# Nanobody mutations against a Veillonella DUF4406 protein

Target, a DUF4406 domain-containing protein from Veillonella: MKEQKPWKPLVYVAHPFGGLIKNQKKIDRIMEKLVFNDDKHVYVSPIHNFGFAYLDGDEYQRGLDVCLELLKKCDILVICPGWENSKGCKQEVKLAIDNNIPVFLLGNWKQEVLMDNELEPYYDFMERRKIEEMECYSE

Starting nanobody (VHH), numbered sequentially along the chain: QVQLQESGGGLVQAGGSLRLSCAASGNLSRFNALGWYRQAPGKEREFVAGILESVTFYADSVKGRFTISRDNAKNTVYLQMNSLKPEDTAVYYCAASRELTRGRYWGQGTQVTVSS

Backbone model:
Amino acid sequence: MKEQKPWKPLVYVAHPFGGLIKNQKKIDRIMEKLVFNDDKHVYVSPIHNFGFAYLDGDEYQRGLDVCLELLKKCDILVICPGWENSKGCKQEVKLAIDNNIPVFLLGNWKQEVLMDNELEPYYDFMERRKIEEMECYSE
Amino acid sequence: QVQLQESGGGLVQAGGSLRLSCAASGNLSRFNALGWYRQAPGKEREFVAGILESVTFYADSVKGRFTISRDNAKNTVYLQMNSLKPEDTAVYYCAASRELTRGRYWGQGTQVTVSS
Repeated sequence: MKEQKPWKPLVYVAHPFGGLIKNQKKIDRIMEKLVFNDDKHVYVSPIHNFGFAYLDGDEYQRGLDVCLELLKKCDILVICPGWENSKGCKQEVKLAIDNNIPVFLLGNWKQEVLMDNELEPYYDFMERRKIEEMECYSE
Repeated sequence: QVQLQESGGGLVQAGGSLRLSCAASGNLSRFNALGWYRQAPGKEREFVAGILESVTFYADSVKGRFTISRDNAKNTVYLQMNSLKPEDTAVYYCAASRELTRGRYWGQGTQVTVSS
């Protein structure tokens, strides 16, 4: 019987994209911090799953529609800074409202799930570890 | 710790207008999400309009007719309701939270009745 293993909510992390490398790097960093510091939720990022599908203006809405179908299956929507000026993120928020999916701003979400971790040196350790690994691999 | 009090409800003819106000005892600027919900007799409470940071959202049934706004100096949230219909009849609740759908402070509600 598997009732002792906790069910983990599926968290959709929405970020502006537009095919920009800066946005990809930002969401990479955000997802890494969430995944490494919170084992009580499962995280999905539409950019990591479908980012290749909505780089072109003509195909943008088709790709976004697939992401919206994914969001319908999620338990929580987390939206990242810059969402106010993103057509995609606004559609994701509207869909979450329509489907009674809780919406959190990233900062508020971090306080909800990582409050003790923000005081813990784990963030500093992870940043220092990243630098050391980068130097090792980038030879 | 925040207390919310709605006002401005009442009886109005179909096609008419009302402006609801929600006065807060605390500082509304602390909240990222402000909203209005409504509950008709025998129905579940439903979302009407909300502000998340600077972006407004509306239920499809009220879009184009209702306008949500806030005045931080007066610590008040407003709902301007135009072109009212009998199906808008409900108790309207103000809500404030750090997000639109969770962790909310609620007002006591104000009755809006739209007669045909």

All structures and the effects of each mutation were inferred from computer predictions rather than measured.

1. E99Y was evaluated for its predicted effect on binding, and the call was strongly unfavorable. In the starting design, which served as the baseline, this CDR3 glutamate lay against F104 on a strand of the target. An aromatic ring can pair well with phenylalanine, but this mutant could not be placed reliably on the target, leaving the cause unclear.

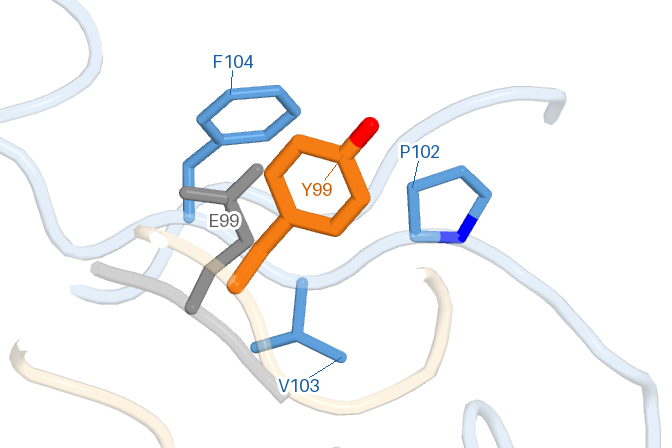
E99Y near target P102, V103 and F104, with the old side chain in gray, the new one in orange and target residues in blue. Throughout, dashed lines are the polar contacts of just the one model drawn; only those that persist from model to model count as bonds in the text.

2. Put simply, F57W was predicted to make the binder stick much less tightly. F57, in CDR2, rested against the target's W83 and the helical residues V93, K94 and I97. Tryptophan kept the aromatic character, yet no dependable binding arrangement emerged. Its double ring may have been too large for that space.

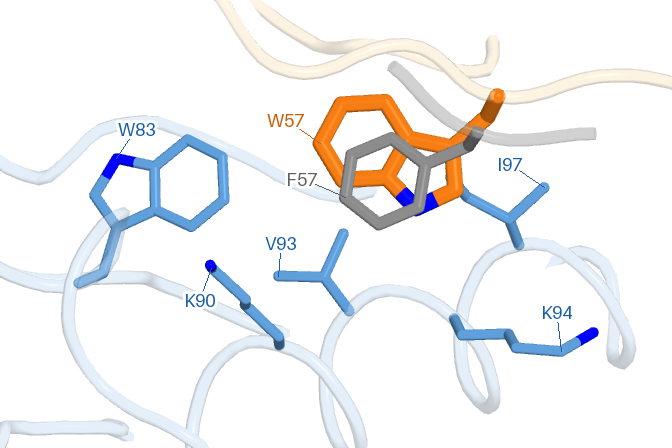
F57W beside target W83, K90, V93, K94 and I97.

3. Consider E53L, which greatly worsened predicted binding. This CDR2 glutamate hydrogen-bonded to target W83 and touched target L105, but also sat near the like-charged target E84. Leucine removed both the potential repulsion and the side chain's ability to hydrogen-bond. The mutant's placement was too uncertain to show whether either change mattered.

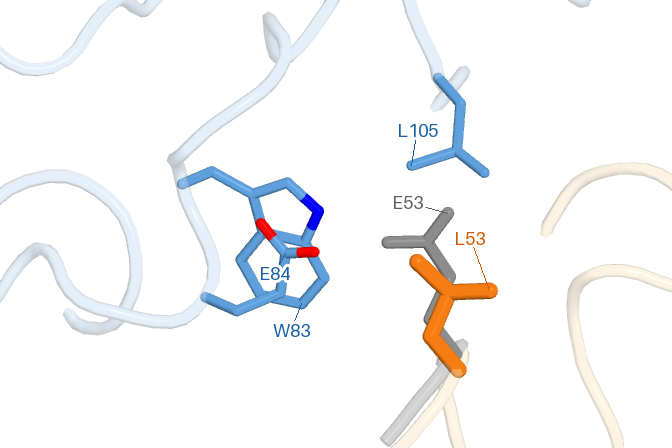
E53L laid onto the baseline pose, with target W83, E84 and L105.

4. E99R was assessed next, and the computed call was strongly unfavorable. It reversed the charge of the CDR3 residue next to target F104, and no trustworthy complex was found. Both tyrosine and arginine are larger than glutamate, so the loop in this baseline may have had little room to spare.

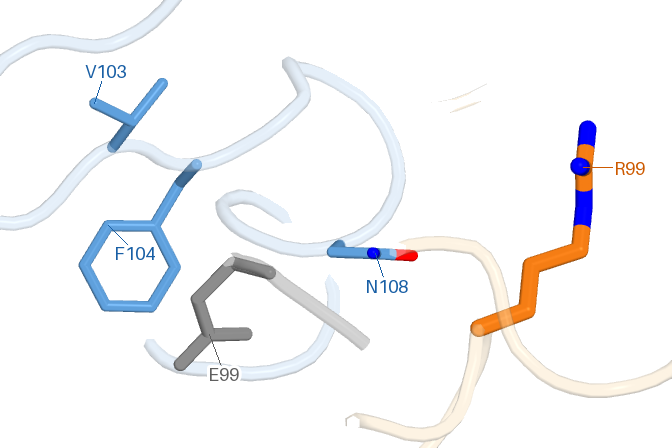
E99R laid onto the baseline pose, with target V103, F104 and N108.

5. In short, E53I was expected to loosen the binder's hold considerably. Isoleucine could in principle suit the hydrophobic target residues W83 and L105, although it could not replace the glutamate's hydrogen bond to W83. As with leucine, the model settled on no reliable arrangement.

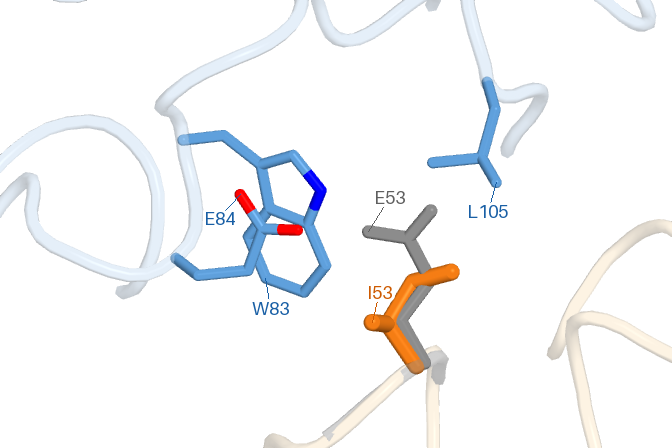
E53I beside target W83, E84 and L105.

6. Take E53V, which left predicted binding about the same. Valine nestled against target W83 and L105, giving up the hydrogen bond but also removing the negative charge near target E84. The hydrogen bond therefore appeared dispensable. Valine may have fitted where the larger leucine and isoleucine did not, though the contacts did not establish this. The baseline kept E53.

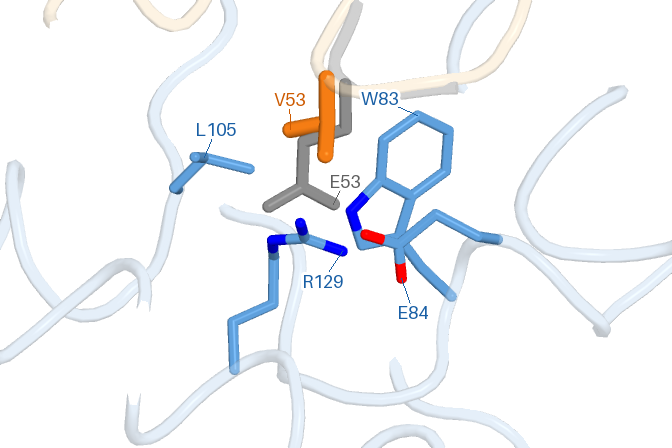
E53V with target W83, E84, L105 and R129, the old binder laid onto the new pose.

7. E53Q, F57K and Y58L were evaluated together, and the predicted effect was strongly unfavorable. These CDR2 mutations neutralized the glutamate near target E84, replaced the ring lying on target W83, V93, K94 and I97, and shrank a tyrosine that only grazed K94. No credible complex resulted. A lysine in a largely hydrophobic site beside the target's own K94 was a plausible cause, but its effect was not isolated.

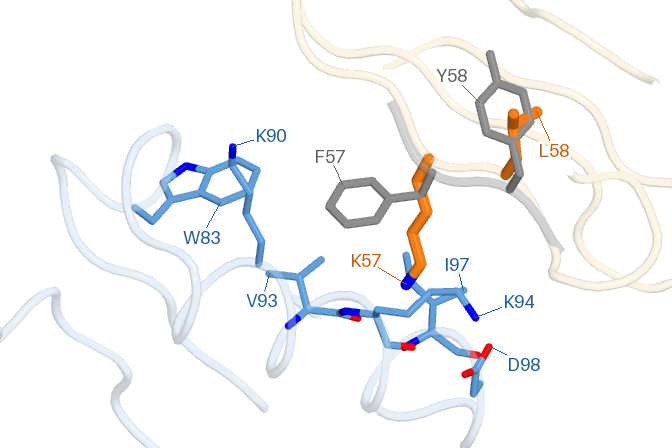
F57K and Y58L laid onto the baseline pose, with target W83, K90, V93, K94, I97 and D98.

8. Put simply, G103F was predicted to make the binder stick more tightly. Neither the glycine nor the phenylalanine at this CDR3 position made a lasting contact with the target, but binder T101 gained packing against target V103. Replacing a flexible glycine may have favored a loop shape that brought T101 to the target strand. This mutant became the baseline.

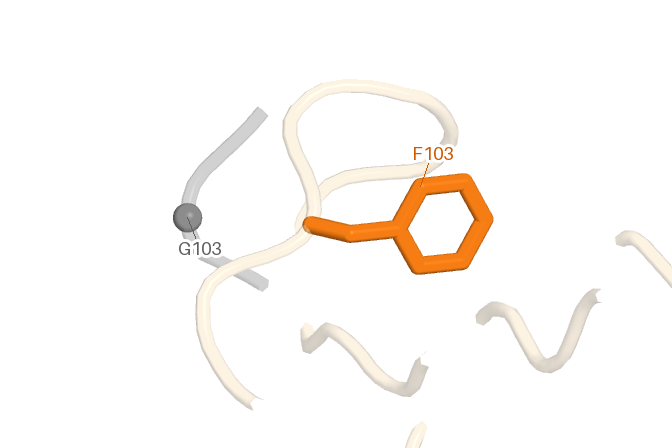
G103F with the old binder laid onto the new pose and no target residue close enough to be drawn.

9. Consider L52E, which sharply weakened modelled binding. In the baseline, this CDR2 leucine leaned on target W83. The glutamate mutant had no well-defined position on the target. Burying a carboxylate against a tryptophan ring would be costly, particularly with the binder's E53 next door, and this may explain the loss.

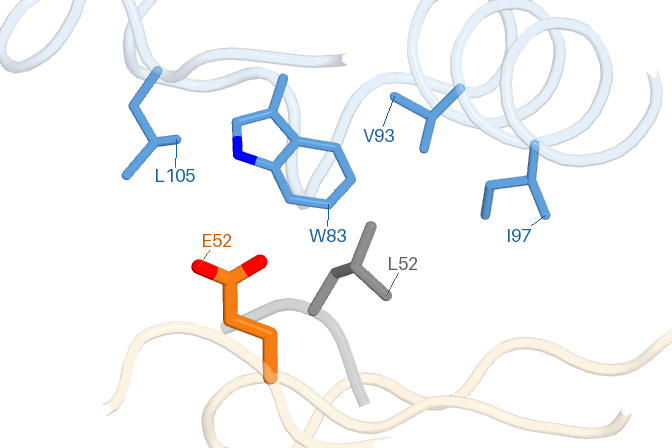
L52E laid onto the baseline pose, with target W83, V93, I97 and L105.

10. F57L was evaluated for its effect on predicted binding, and the call was strongly unfavorable. Leucine preserved hydrophobicity but removed the flat ring that spanned target W83, V93, K94 and I97, and the mutant could not be positioned with confidence. Together with F57W, this suggested that the site required phenylalanine's particular size and shape.

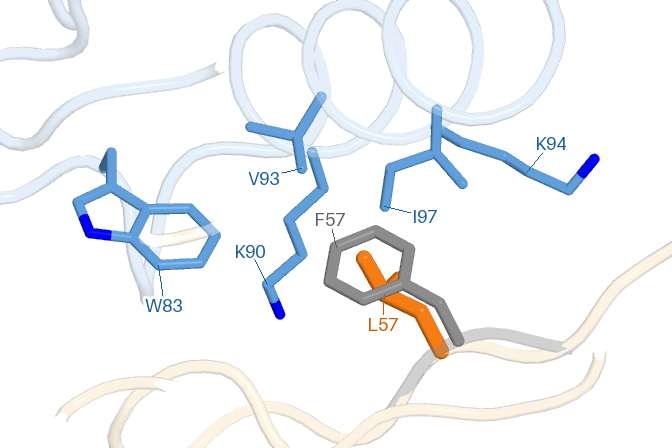
F57L beside target W83, K90, V93, K94 and I97.

11. In brief, R102Y was expected to leave the binder sticking about as before. The CDR3 arginine touched target P102, whereas the tyrosine touched target F104 instead. Trading one hydrophobic neighbor for another apparently brought no net gain, and the mutation was not carried forward.

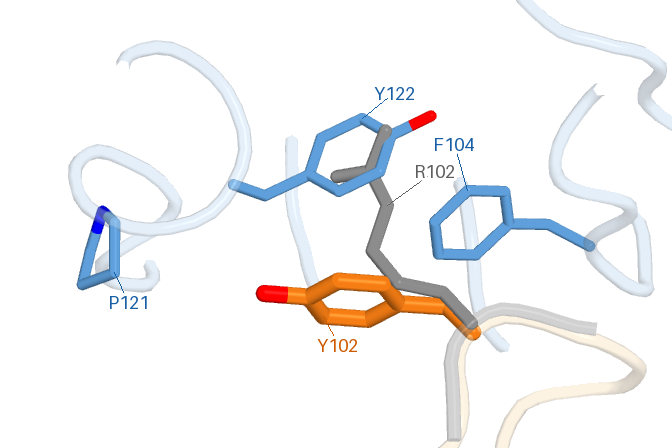
R102Y with target F104, P121 and Y122, the old binder laid onto the new pose.

12. Take T101D, which worsened predicted binding. This CDR3 threonine hydrogen-bonded to the backbone of target V103 and also packed against that residue. Aspartate lost both interactions and touched only target P102. Threonine offers a hydroxyl donor and a methyl group, both absent from aspartate, which probably made it the better match for this strand.

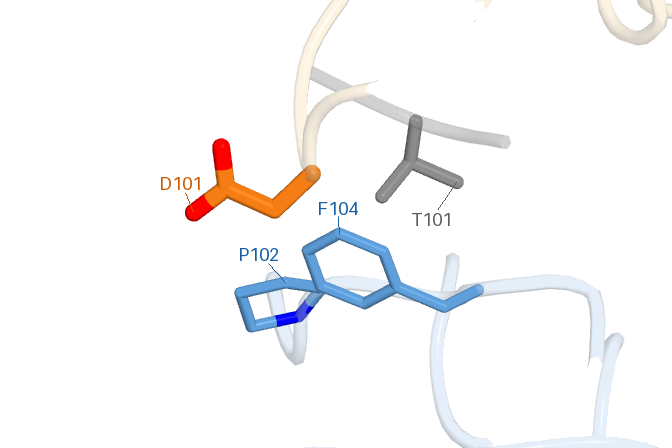
T101D with target P102 and F104, the old binder laid onto the new pose.

13. R102M was assessed, and the computed call was favorable. Where arginine had touched only target P102, methionine reached P102, F104, P121 and Y122. Its flexible, uncharged side chain probably fitted among these rings better than charged arginine or rigid tyrosine. Elsewhere, binder R98 gained a salt bridge to target E112, and binder R104 came to rest on target P121. R102M joined G103F in the baseline.

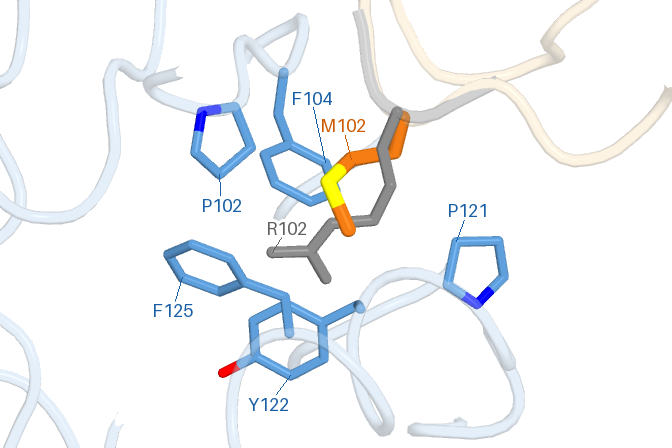
R102M with target P102, F104, P121, Y122 and F125, the old binder laid onto the new pose.

14. Put simply, N32R, L100A and T101D together were predicted to make the binder stick far less tightly. In CDR1, R32 touched target L105 just as N32 had. In CDR3, L100 had packed against target I79, V103 and L105 and formed a backbone hydrogen bond with V103, but alanine retained only the L105 contact. D101 kept its backbone-to-backbone bond with target V103, lost the threonine's other contacts there and touched target F104. The binder shifted, M102 left target F104, and E53 touched target W83 without hydrogen-bonding to it. A weaker hold on the strand was a likely cause, though only T101D had been tried alone.

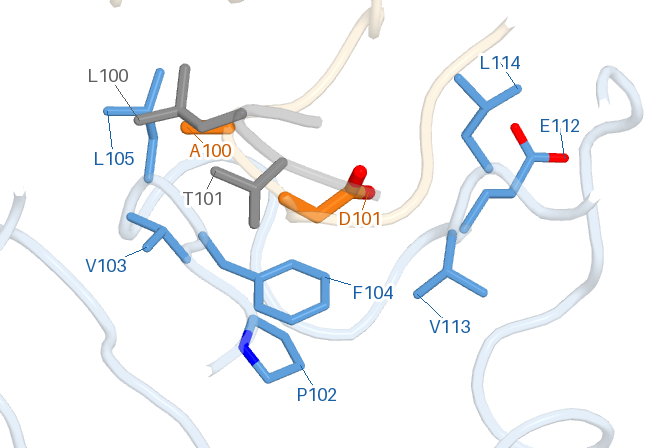
L100A and T101D beside target P102, V103, F104, L105, E112, V113 and L114.

15. Consider R98E, which reduced predicted binding. The CDR3 arginine had formed a salt bridge with target E112, while the glutamate merely brushed target N108. Contacts also disappeared between binder N32 and target L105, binder M102 and target Y122, and binder R104 and target P121. Reversing the charge beside an acidic stretch of the target probably unsettled the surrounding loop.

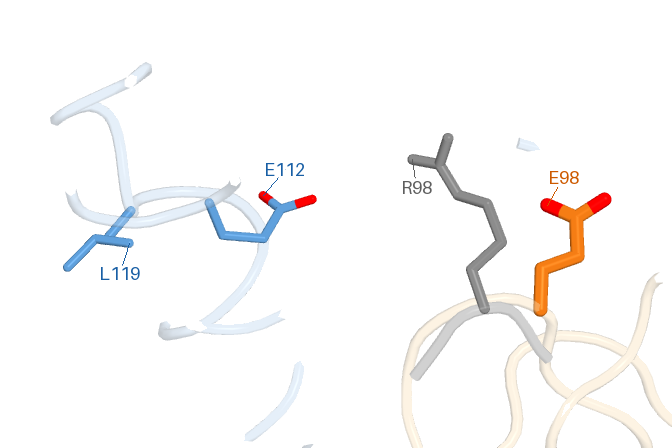
R98E beside target E112 and L119.

16. V55H was evaluated, and its predicted effect on binding was strongly unfavorable. This CDR2 valine sat against target W83, E84 and K90. Histidine is larger and more polar, and the mutant yielded no dependable complex. The space between the target's loop and helix may have suited only a compact side chain.

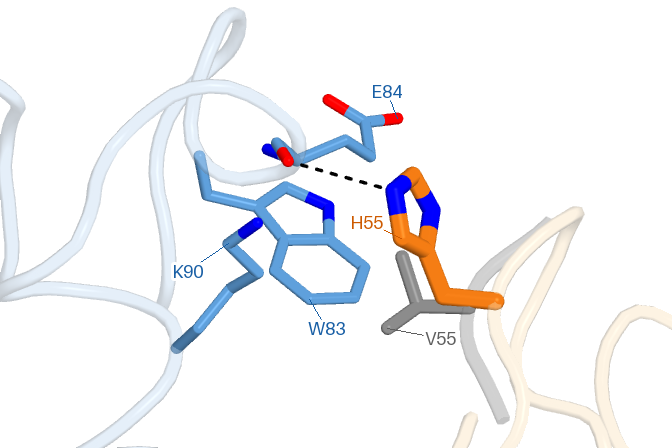
V55H beside target W83, E84 and K90.

17. In short, L52Y was expected to make the binder hold much less tightly. Tyrosine kept the leucine's contact with target W83 and added one with target I97. However, CDR3 lost the salt bridge from R98 to target E112 and the packing of R104 on target P121. The bulkier ring may have disturbed the binder's seating, so that an extra local contact came at a cost elsewhere.

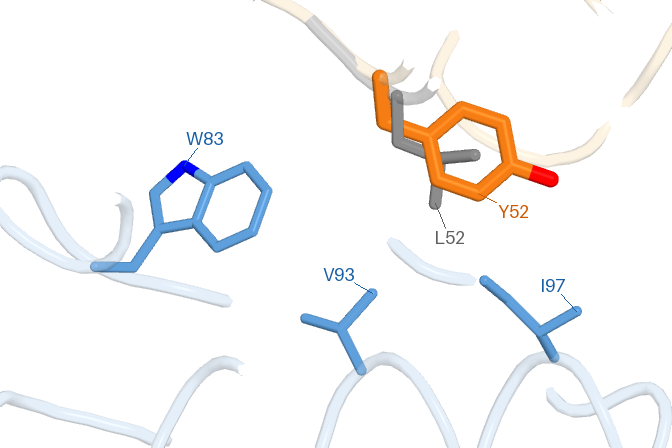
L52Y beside target W83, V93 and I97.

18. Take R30S, E99Y and L100I, which together improved predicted binding. Position 30, in CDR1, had no persistent target contact before or after. In CDR3, E99 had touched target F104 and L119 while lying near the like-charged E112. Y99 shed that charge, packed against target N108, V113, D116, E118 and L119, hydrogen-bonded to D116 and used its backbone to bond to N108. I100 gave up the leucine's contacts with target I79, V103 and L105, including the backbone bond, and lay against target P102, F104, L119 and Y122. Binder R98 switched its salt bridge from target E112 to E118 and added a backbone hydrogen bond there. Binder F57 gained contact with target K90, M102 left target F104, and D60 was no longer near the like-charged target D98. E99Y alone had fared badly in the starting design, so its effect apparently depended on the surrounding sequence. No single mutation could be credited, and all three entered the baseline.

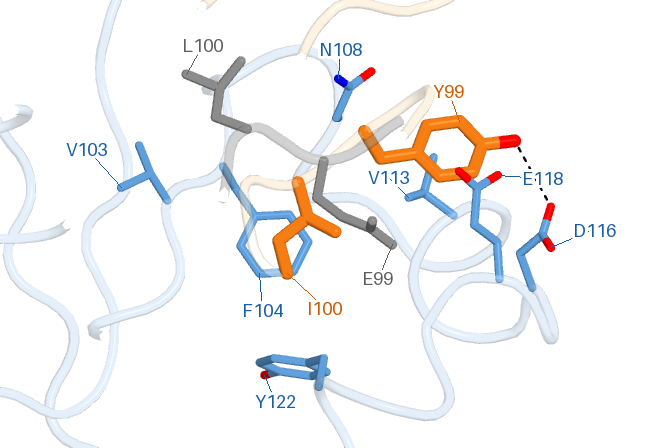
E99Y and L100I beside target V103, F104, N108, V113, D116, E118 and Y122.

The best design was mutant 18, carrying R30S, E99Y, L100I, R102M and G103F. Its interface was modelled with confidence, and its predicted binding was far better than that of the starting nanobody.

Final sequence: QVQLQESGGGLVQAGGSLRLSCAASGNLSSFNALGWYRQAPGKEREFVAGILESVTFYADSVKGRFTISRDNAKNTVYLQMNSLKPEDTAVYYCAASRYITMFRYWGQGTQVTVSS

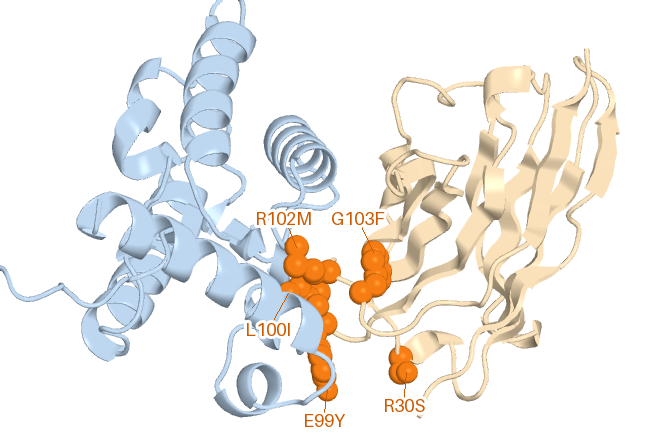
The whole final complex, with the target in pale blue, the binder in pale orange and side chains that differ from the start as orange spheres.

The predictions favored a closely fitted CDR2 against target W83 and the helix bearing K90, V93, K94 and I97. This meant phenylalanine at binder position 57, leucine at 52, a compact valine at 55, and glutamate or valine at 53. Framework residues supported this patch, with F47 on target I97 and D60 forming a salt bridge to target K94.

In CDR3, the predictions favored threonine at 101 to hydrogen-bond with the backbone of target V103, and a flexible hydrophobic methionine at 102 against target P102, P121, Y122 and F125. Phenylalanine was preferred to glycine at 103, probably for its effect on loop shape. Y99 and I100 covered the surface around target F104, V113 and L119, but were supported only as a combination with S30 in the already modified loop. The target's acidic stretch suited positive partners, with binder R98 pairing with E118 and binder R104 with E120.

The changes to avoid, on these predictions, were extra bulk at binder positions 52, 55 and 57, loss of the ring at 57, leucine or isoleucine at 53, negative charge at 52, 98 or 101, and a large residue at 99 in the otherwise unchanged starting design.